Editing a minibinder against WhiB

The target is the transcriptional regulator WhiB from Actinomycetota.

Target sequence: MKASPLDTQWMASGNCAEQPPSQFFPSDGVGVDAARRICVDCPVKSECLEYALDHRIDHGVWGGTSERERRRIHKARSGRRVIPVSAG

Starting binder sequence: PSLADRIMSAIKKAKFKTMLEAMQMHARNIEELDSALAAGMSEKEVMRIIRRMHKEMGLTVKRNAREAANQ

Folding the sequences together gives this model.
Amino acid sequence: MKASPLDTQWMASGNCAEQPPSQFFPSDGVGVDAARRICVDCPVKSECLEYALDHRIDHGVWGGTSERERRRIHKARSGRRVIPVSAG
Amino acid sequence: PSLADRIMSAIKKAKFKTMLEAMQMHARNIEELDSALAAGMSEKEVMRIIRRMHKEMGLTVKRNAREAANQ
């Protein structure tokens, strides 16, 4: 049995795996949309997103999400803990 | 920025051929960061090791281009 602290086996199954990395670090919205299209039916889209969230990757499109979307996801997860404290 | 994000930025600059290679190197560097910190290495020592690996990644990309020219 191999022991790995990080589960990386899903990476080989990703739609992005064979794409150049520059495809997923676009400089504009057109490039973001192109990267999203590659991610939309990716069998490991969730794993890819969680990897980027876990490591606070500030750049690129991961799991079909932009940097801005991942910042919102982080806030929502932190706000979920805050929301139970001040539930309205 | 986080150490993990600094590693990803360096990997982006290294211009790996595929996203798979880039992600696998990032995960390896994170494992090495975590292992070294757990073993009691200082953050400075860990970053030195990781920077050496980033340099080797960049040199490997550049070396591959030079090797093609050598042929």

All the structures and binding effects described here are computed predictions, and none has been measured.

The binder with p.Thr18Ile and p.Met19Gln is predicted to underperform the starting design by a wide margin. In the starting binder, Thr18 lies in a loop against the target's Glu18. Next door, in helix 2, Met19 nestles among the target's Cys16, Pro21, Phe24, Phe25 and Trp62, and their backbones also meet in a hydrogen bond at Gln19. The edited binder cannot be placed reliably on WhiB. A polar amide probably suits that greasy pocket poorly, but either edit could be responsible, and neither is kept.

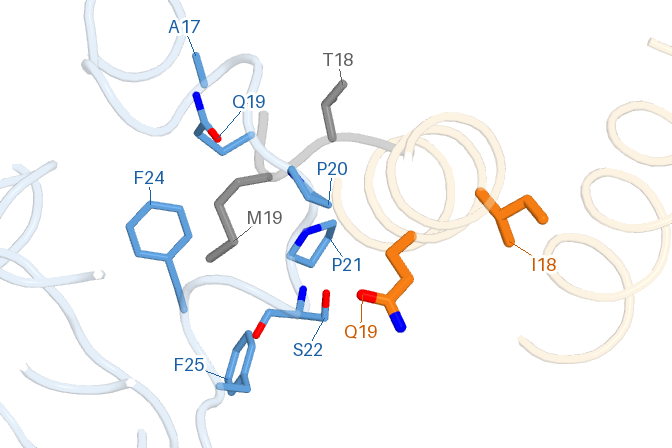
The p.Met19Gln and p.Thr18Ile edits laid onto the earlier pose, with old side chains gray, new ones orange, and target residues, including Pro21, Phe24 and Phe25, blue. Throughout, dashed lines are the polar contacts of just the one model drawn; only those that persist from model to model count as bonds in the text.

For p.Asp5Tyr with p.Lys17Tyr, the predicted binding verdict is much worse. The binder's Asp5, in helix 1, hydrogen bonds to the backbone of the target's Asp58, although this brings two negative charges close together. Lys17, in the binder's loop, only grazes the target's Gln19, Pro20 and Pro21. With two bulky tyrosines in their place, no dependable bound arrangement emerges, so contacts cannot show which edit does the damage. Both are dropped.

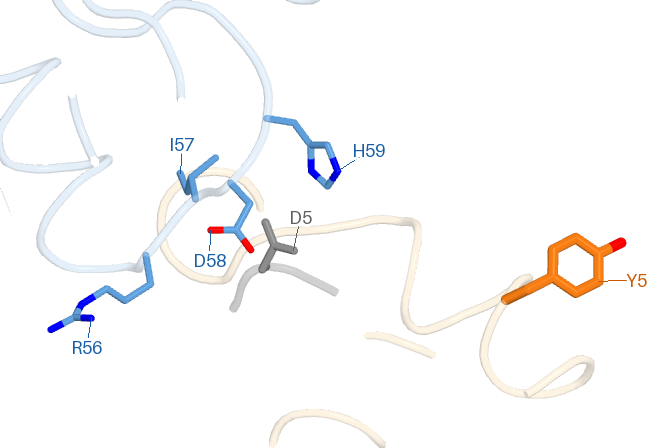
The p.Asp5Tyr edit laid onto the earlier pose, near the target's Arg56, Ile57, Asp58 and His59.

Together, p.Thr18Val and p.Ile30Leu are expected to leave the binder far less able to bind WhiB. Valine has nearly the shape of threonine but lacks its hydroxyl. Leucine moves a branch in the helix 2 side chain that rests on the target's Leu6 and His55. Conservative as they look, the pair leaves the binder without a clear position on the target. Their effects cannot be separated, and the starting design stays in place.

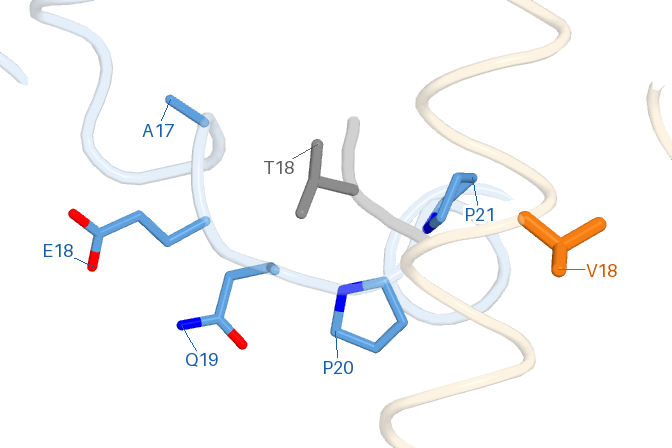
The p.Thr18Val edit overlaid on the earlier pose, beside the target's Ala17, Glu18 and Gln19.

Consider p.Phe16Leu with p.Thr18Glu. Relative to the best design so far, predicted affinity is sharply lowered. Both edits fall in the binder's loop, where Phe16 brushes the target's Pro21 and Thr18 leans on its Glu18. A new glutamate might repel Glu18, and losing the aromatic ring might loosen the loop, but there is no trustworthy complex in which to check either idea. Neither edit is carried forward.

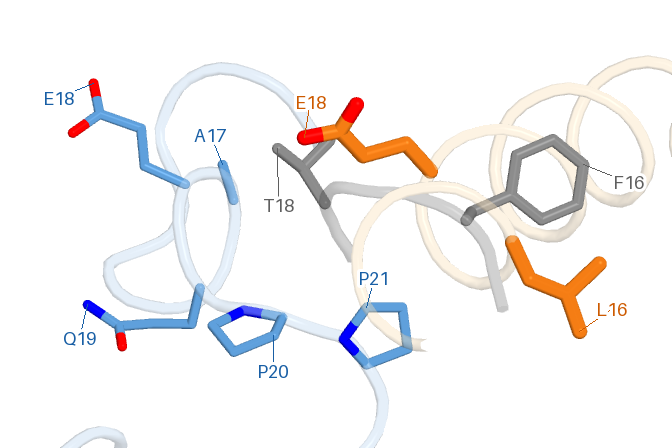
The p.Thr18Glu and p.Phe16Leu edits laid onto the earlier pose, with target residues Ala17 through Pro21.

With the best design so far as the baseline, p.Asn29Leu plus p.Val46Thr greatly raises predicted affinity. Neither position, 29 in helix 2 or 46 in helix 3, makes lasting contact with WhiB before or after the change. The differences appear elsewhere: the binder's Met23, Met47 and His54 gain contacts with the target's Cys16, Arg56 and Ile57, respectively. Meanwhile, the binder's Ala4 leaves the target's His55, and its Asp5 loses both the hydrogen bond and the unfavorable charge pairing with Asp58.

One reading is that the edits alter how the helices settle together, bringing helix 3 to the target at the expense of helix 1. Neither can be credited alone. Both are kept, and this becomes the best design so far.

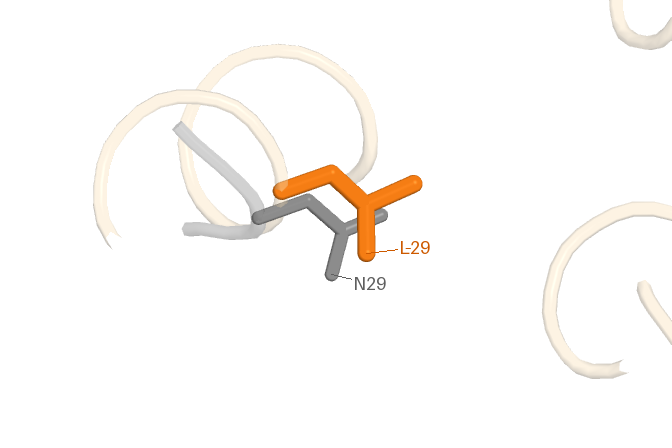
The p.Asn29Leu edit, with no target residue near enough to be drawn.

The design with p.Gln24Arg and p.Val61Ala is predicted to fall far short of the best design so far. In helix 2, Gln24 skims the target's Met11, and arginine does little more, also skimming Ala12. In helix 3, Val61 sits against the target's Pro21, Ser22 and Phe25, contacts that the smaller alanine gives up. The binder's Met47 and His54 lose their packing too, while its Asp5 returns to the target's Asp58. This suggests a retreat of helix 3, though either edit could cause it. Both are discarded.

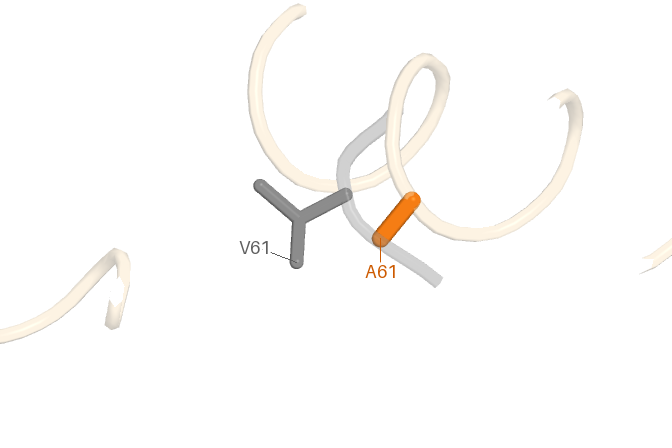
The p.Val61Ala edit, with the old binder laid onto the new pose and no target residue close enough to draw.

The computed binding verdict for p.Leu20Ile is worse. Leu20, in the binder's helix 2, lies against the target's Met11, Ala12 and Ala17 and shares a backbone hydrogen bond with Ala17. Isoleucine retains all of this, so the contacts do not explain the decline. Branching closer to the backbone may fit this spot less comfortably. Leucine stays.

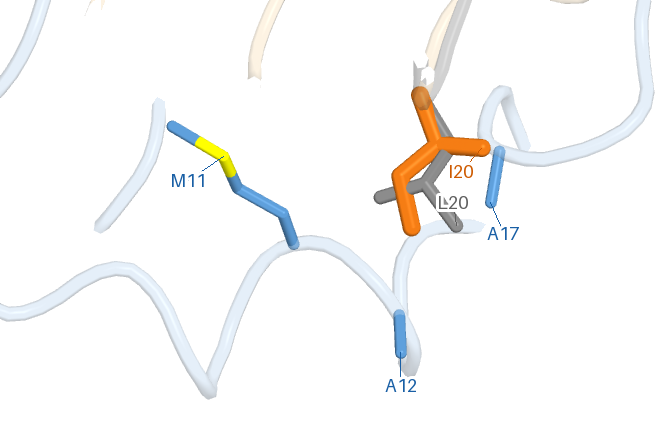
The p.Leu20Ile edit beside the target's Met11, Ala12 and Ala17.

The p.Gln24Leu edit is expected to leave the binder much less able to bind. Locally, leucine turns a glancing touch on the target's Met11 into real hydrophobic packing. Farther away, however, the binder's Met47, His54 and Val61 lose their respective contacts with the target's Arg56, Ile57 and Pro21. Helix 1 comes back in, with Met8 on the target's Phe25 and Ile57 and Asp5 near its Asp58. The local gain seems to cost more along helix 3 than it earns, and Gln24 is retained.

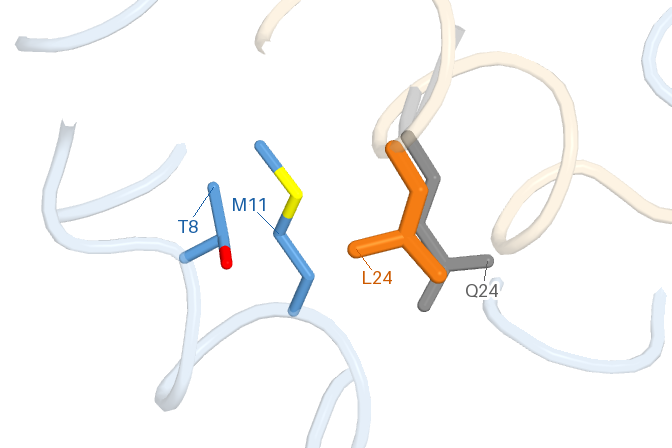
The p.Gln24Leu edit with the target's Thr8 and Met11.

Take p.Thr18Arg. Relative to the best design so far, modelled affinity is greatly lowered. Arginine might seem a natural partner for the target's Glu18, which Thr18 touches, yet the binder no longer has a reliable pose. The same holds for the designs with isoleucine, valine or glutamate here, though only this one isolates the position. Thr18 comes just before helix 2, where a threonine hydroxyl can cap exposed backbone amides, so its role may be structural. It stays.

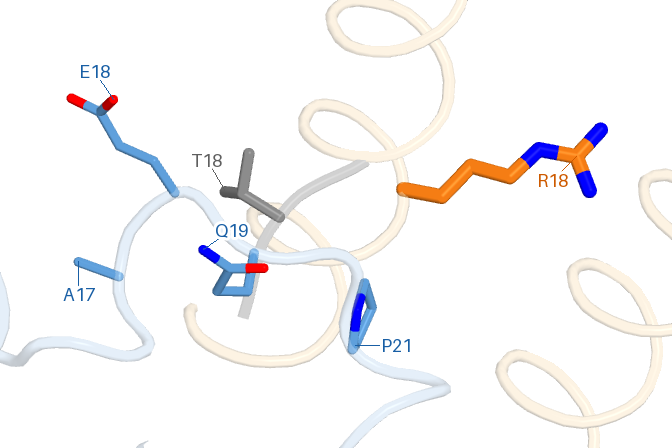
The p.Thr18Arg edit laid onto the earlier pose, near the target's Ala17, Glu18, Gln19 and Pro21.

Against the best design so far, p.Met19Glu steeply lowers predicted affinity. Glutamate still touches the target's Cys16 and Phe24 and keeps the backbone hydrogen bond to Gln19, but it loses Pro21, Phe25 and Trp62. Moving a charge out of water and into a nonpolar pocket is costly, which probably compounds the lost packing. The edit is dropped.

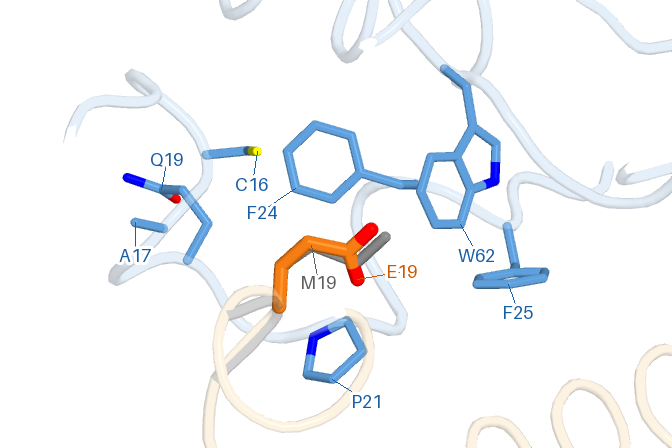
The p.Met19Glu edit among the target's Cys16, Pro21, Phe24, Phe25 and Trp62.

The binder with p.Val61Ile is predicted to trail the best design so far by a long way. Isoleucine is only a carbon larger than valine, yet it fails to hold the target's Pro21, Ser22 and Phe25. The binder's Met47 and His54 also lose their packing, while its Met8 and Lys12 take over Phe25 and its Asp5 again approaches the target's Asp58. Helix 3 appears to need a close fit at this position, and valine is kept.

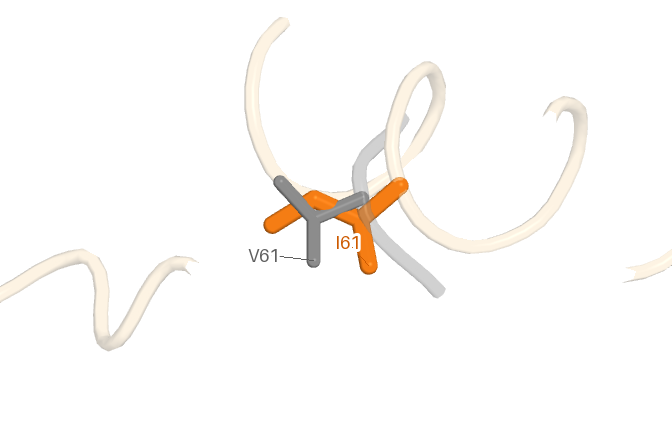
The p.Val61Ile edit, with the old binder overlaid on the new pose and no target residue within drawing range.

For p.Met19Val with p.Val61Ser, the modelled binding verdict is far worse. Val19 picks up contacts with the target's Ala17 and Gln19, including a backbone hydrogen bond to Ala17, but no longer reaches Phe25 or Trp62. The binder's Ser61 holds the target's Pro21 and Phe25 while losing Ser22, and its Met23 slips off Cys16. An underfilled pocket is a plausible cause, although the polar serine may contribute. Neither edit is kept.

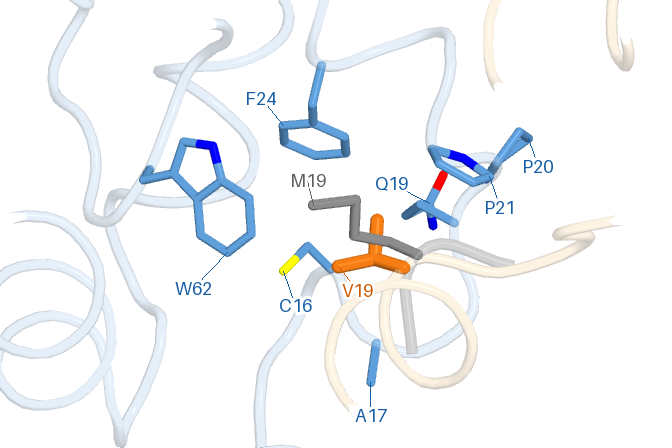
The p.Met19Val edit with target residues including Cys16, Ala17, Gln19, Phe24 and Trp62.

The combination of p.Met23Phe and p.Arg51His is expected to make the binder far less able to bind. Met23, in helix 2, fits against the target's Met11, Cys16 and Trp62. Phenylalanine keeps Met11 and Trp62 but trades Cys16 for Trp10 and Tyr51. In helix 3, histidine gives up Arg51's faint contact with the target's Asp58, and Val61 loses the target's Phe25. A rigid ring may seat less well than flexible methionine, but the blame cannot be divided. Both edits are left behind.

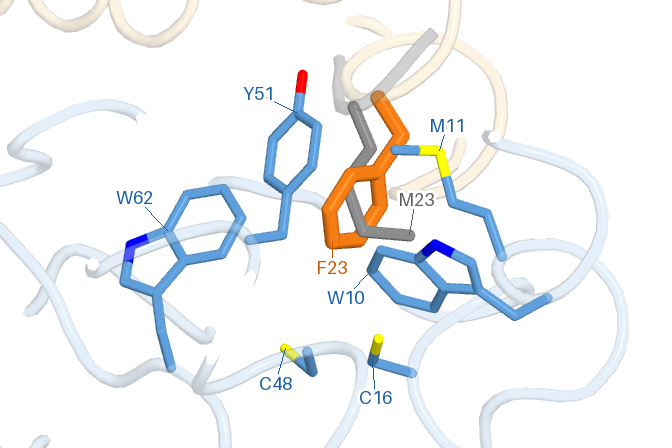
The p.Met23Phe edit among the target's Trp10, Met11, Cys16, Tyr51 and Trp62.

Consider p.Met19Ile. Compared with the best design so far, predicted affinity is much lower. Like valine, isoleucine touches the target's Cys16, Gln19, Pro21 and Phe24 but misses Phe25 and Trp62, and the binder's Met23 again loses Cys16. With no second edit involved, this suggests that hydrophobicity alone is insufficient: the pocket seems to need the reach of an unbranched, nonpolar chain. Methionine stays.

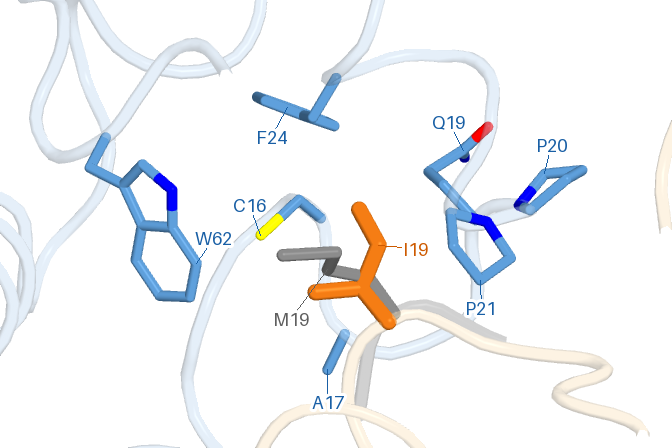
The p.Met19Ile edit near the target's Cys16, Gln19, Pro21, Phe24 and Trp62.

With the best design so far as the baseline, p.Ala27Tyr strongly lowers computed affinity. Ala27, in helix 2, hydrogen bonds through its backbone to the target's Tyr51. Tyrosine preserves that bond, adds one to the target's Asp7, and rests on Asp7 and Thr8. But the binder shifts, and its Met23, His26 and Glu31 part from the target's Cys16, Ile57 and Pro5, respectively, as helix 1 regains contacts. The large ring probably disturbs the seating of helix 2, and it is not kept.

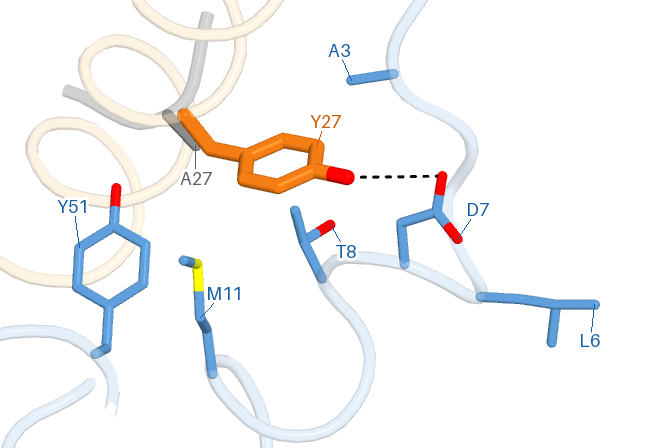
The p.Ala27Tyr edit with the target's Leu6, Asp7, Thr8 and Tyr51.

The design with p.Leu20Asp is predicted to underperform the best design so far severely. Aspartate keeps leucine's neighbors on the target, Met11, Ala12 and Ala17, but presents a charge to their nonpolar side chains, a likely penalty. Elsewhere, the binder's Met19 gains a backbone hydrogen bond to Ala17 and its Ala22 meets the target's Pro21, while its Met23, Glu31 and Met47 each lose packing. Leu20 remains.

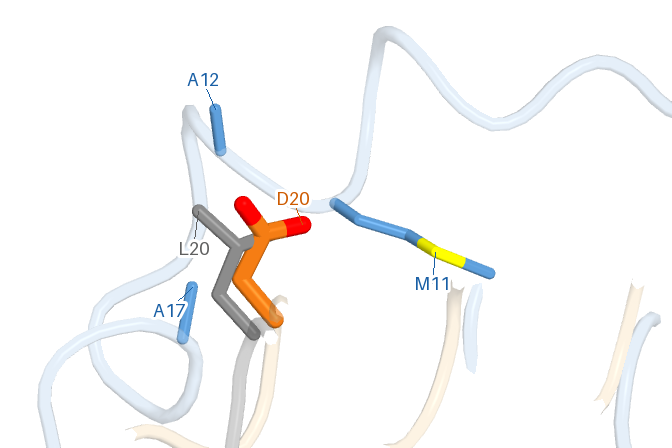
The p.Leu20Asp edit against the target's Met11, Ala12 and Ala17.

For p.Ile50Leu, the predicted binding verdict is improved. Ile50, in the binder's helix 3, lightly brushes the target's His55. Leucine brushes both His55 and Arg56, while the binder's Glu31 loses contact with the target's Pro5. These small differences do not really account for the gain, though leucine's greater preference for helices may help steady helix 3. The edit is kept.

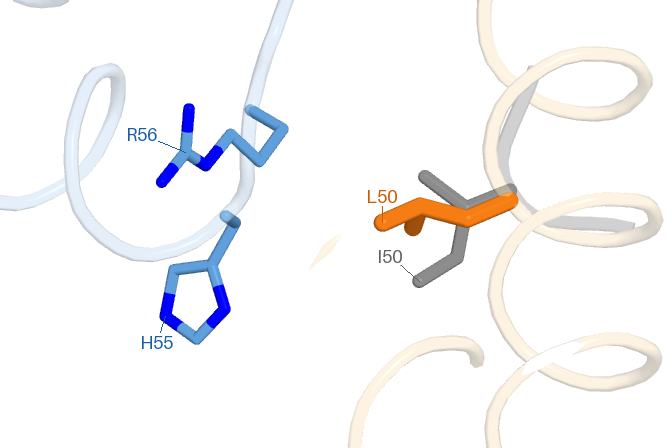
The p.Ile50Leu edit beside the target's His55 and Arg56.

The best design overall carries p.Asn29Leu, p.Val46Thr and p.Ile50Leu. It is predicted to bind far better than the starting design, with a confidently modelled interface.

Final binder sequence: PSLADRIMSAIKKAKFKTMLEAMQMHARLIEELDSALAAGMSEKETMRILRRMHKEMGLTVKRNAREAANQ

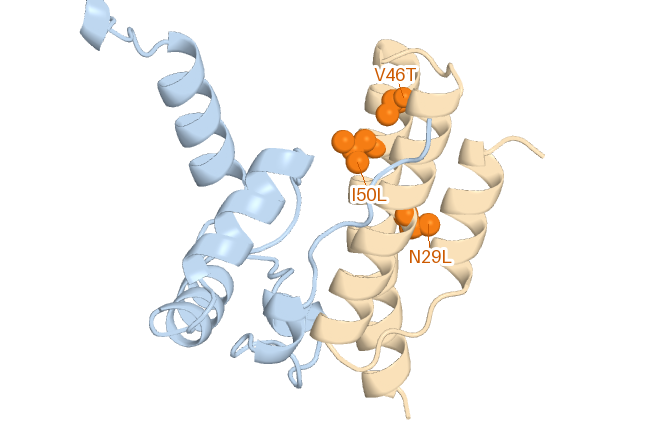
The whole final complex, with WhiB pale blue, the binder pale orange and the side chains that differ from the start as orange spheres.

The predictions favor a binder anchored by nonpolar side chains at the start of helix 2. Position 19 wants methionine, which reaches the target's Phe25 and Trp62. Position 20 prefers leucine against the target's Met11, Ala12 and Ala17, and Met23 bridges the target's Met11, Cys16 and Trp62. Threonine is favored just ahead of them at 18, possibly as a helix cap. Farther along, His26 and the backbone of a small Ala27 hydrogen bond to the target's Tyr51, while Ile30 and Glu31 cover its Leu6.

They also favor engaging helix 3 over helix 1, with Met47 on the target's Arg56, His54 on its Ile57 and bonded to the Arg56 backbone, Val61 fitted to its Pro21, Ser22 and Phe25, and Lys62 alongside on Phe25. They argue against a charge at binder positions 19 or 20, a short branched side chain at 19, a bulky ring at 27, leucine at 24 and resizing Val61. The predicted gains come from positions that touch WhiB lightly or not at all, with the main contact residues left as they are.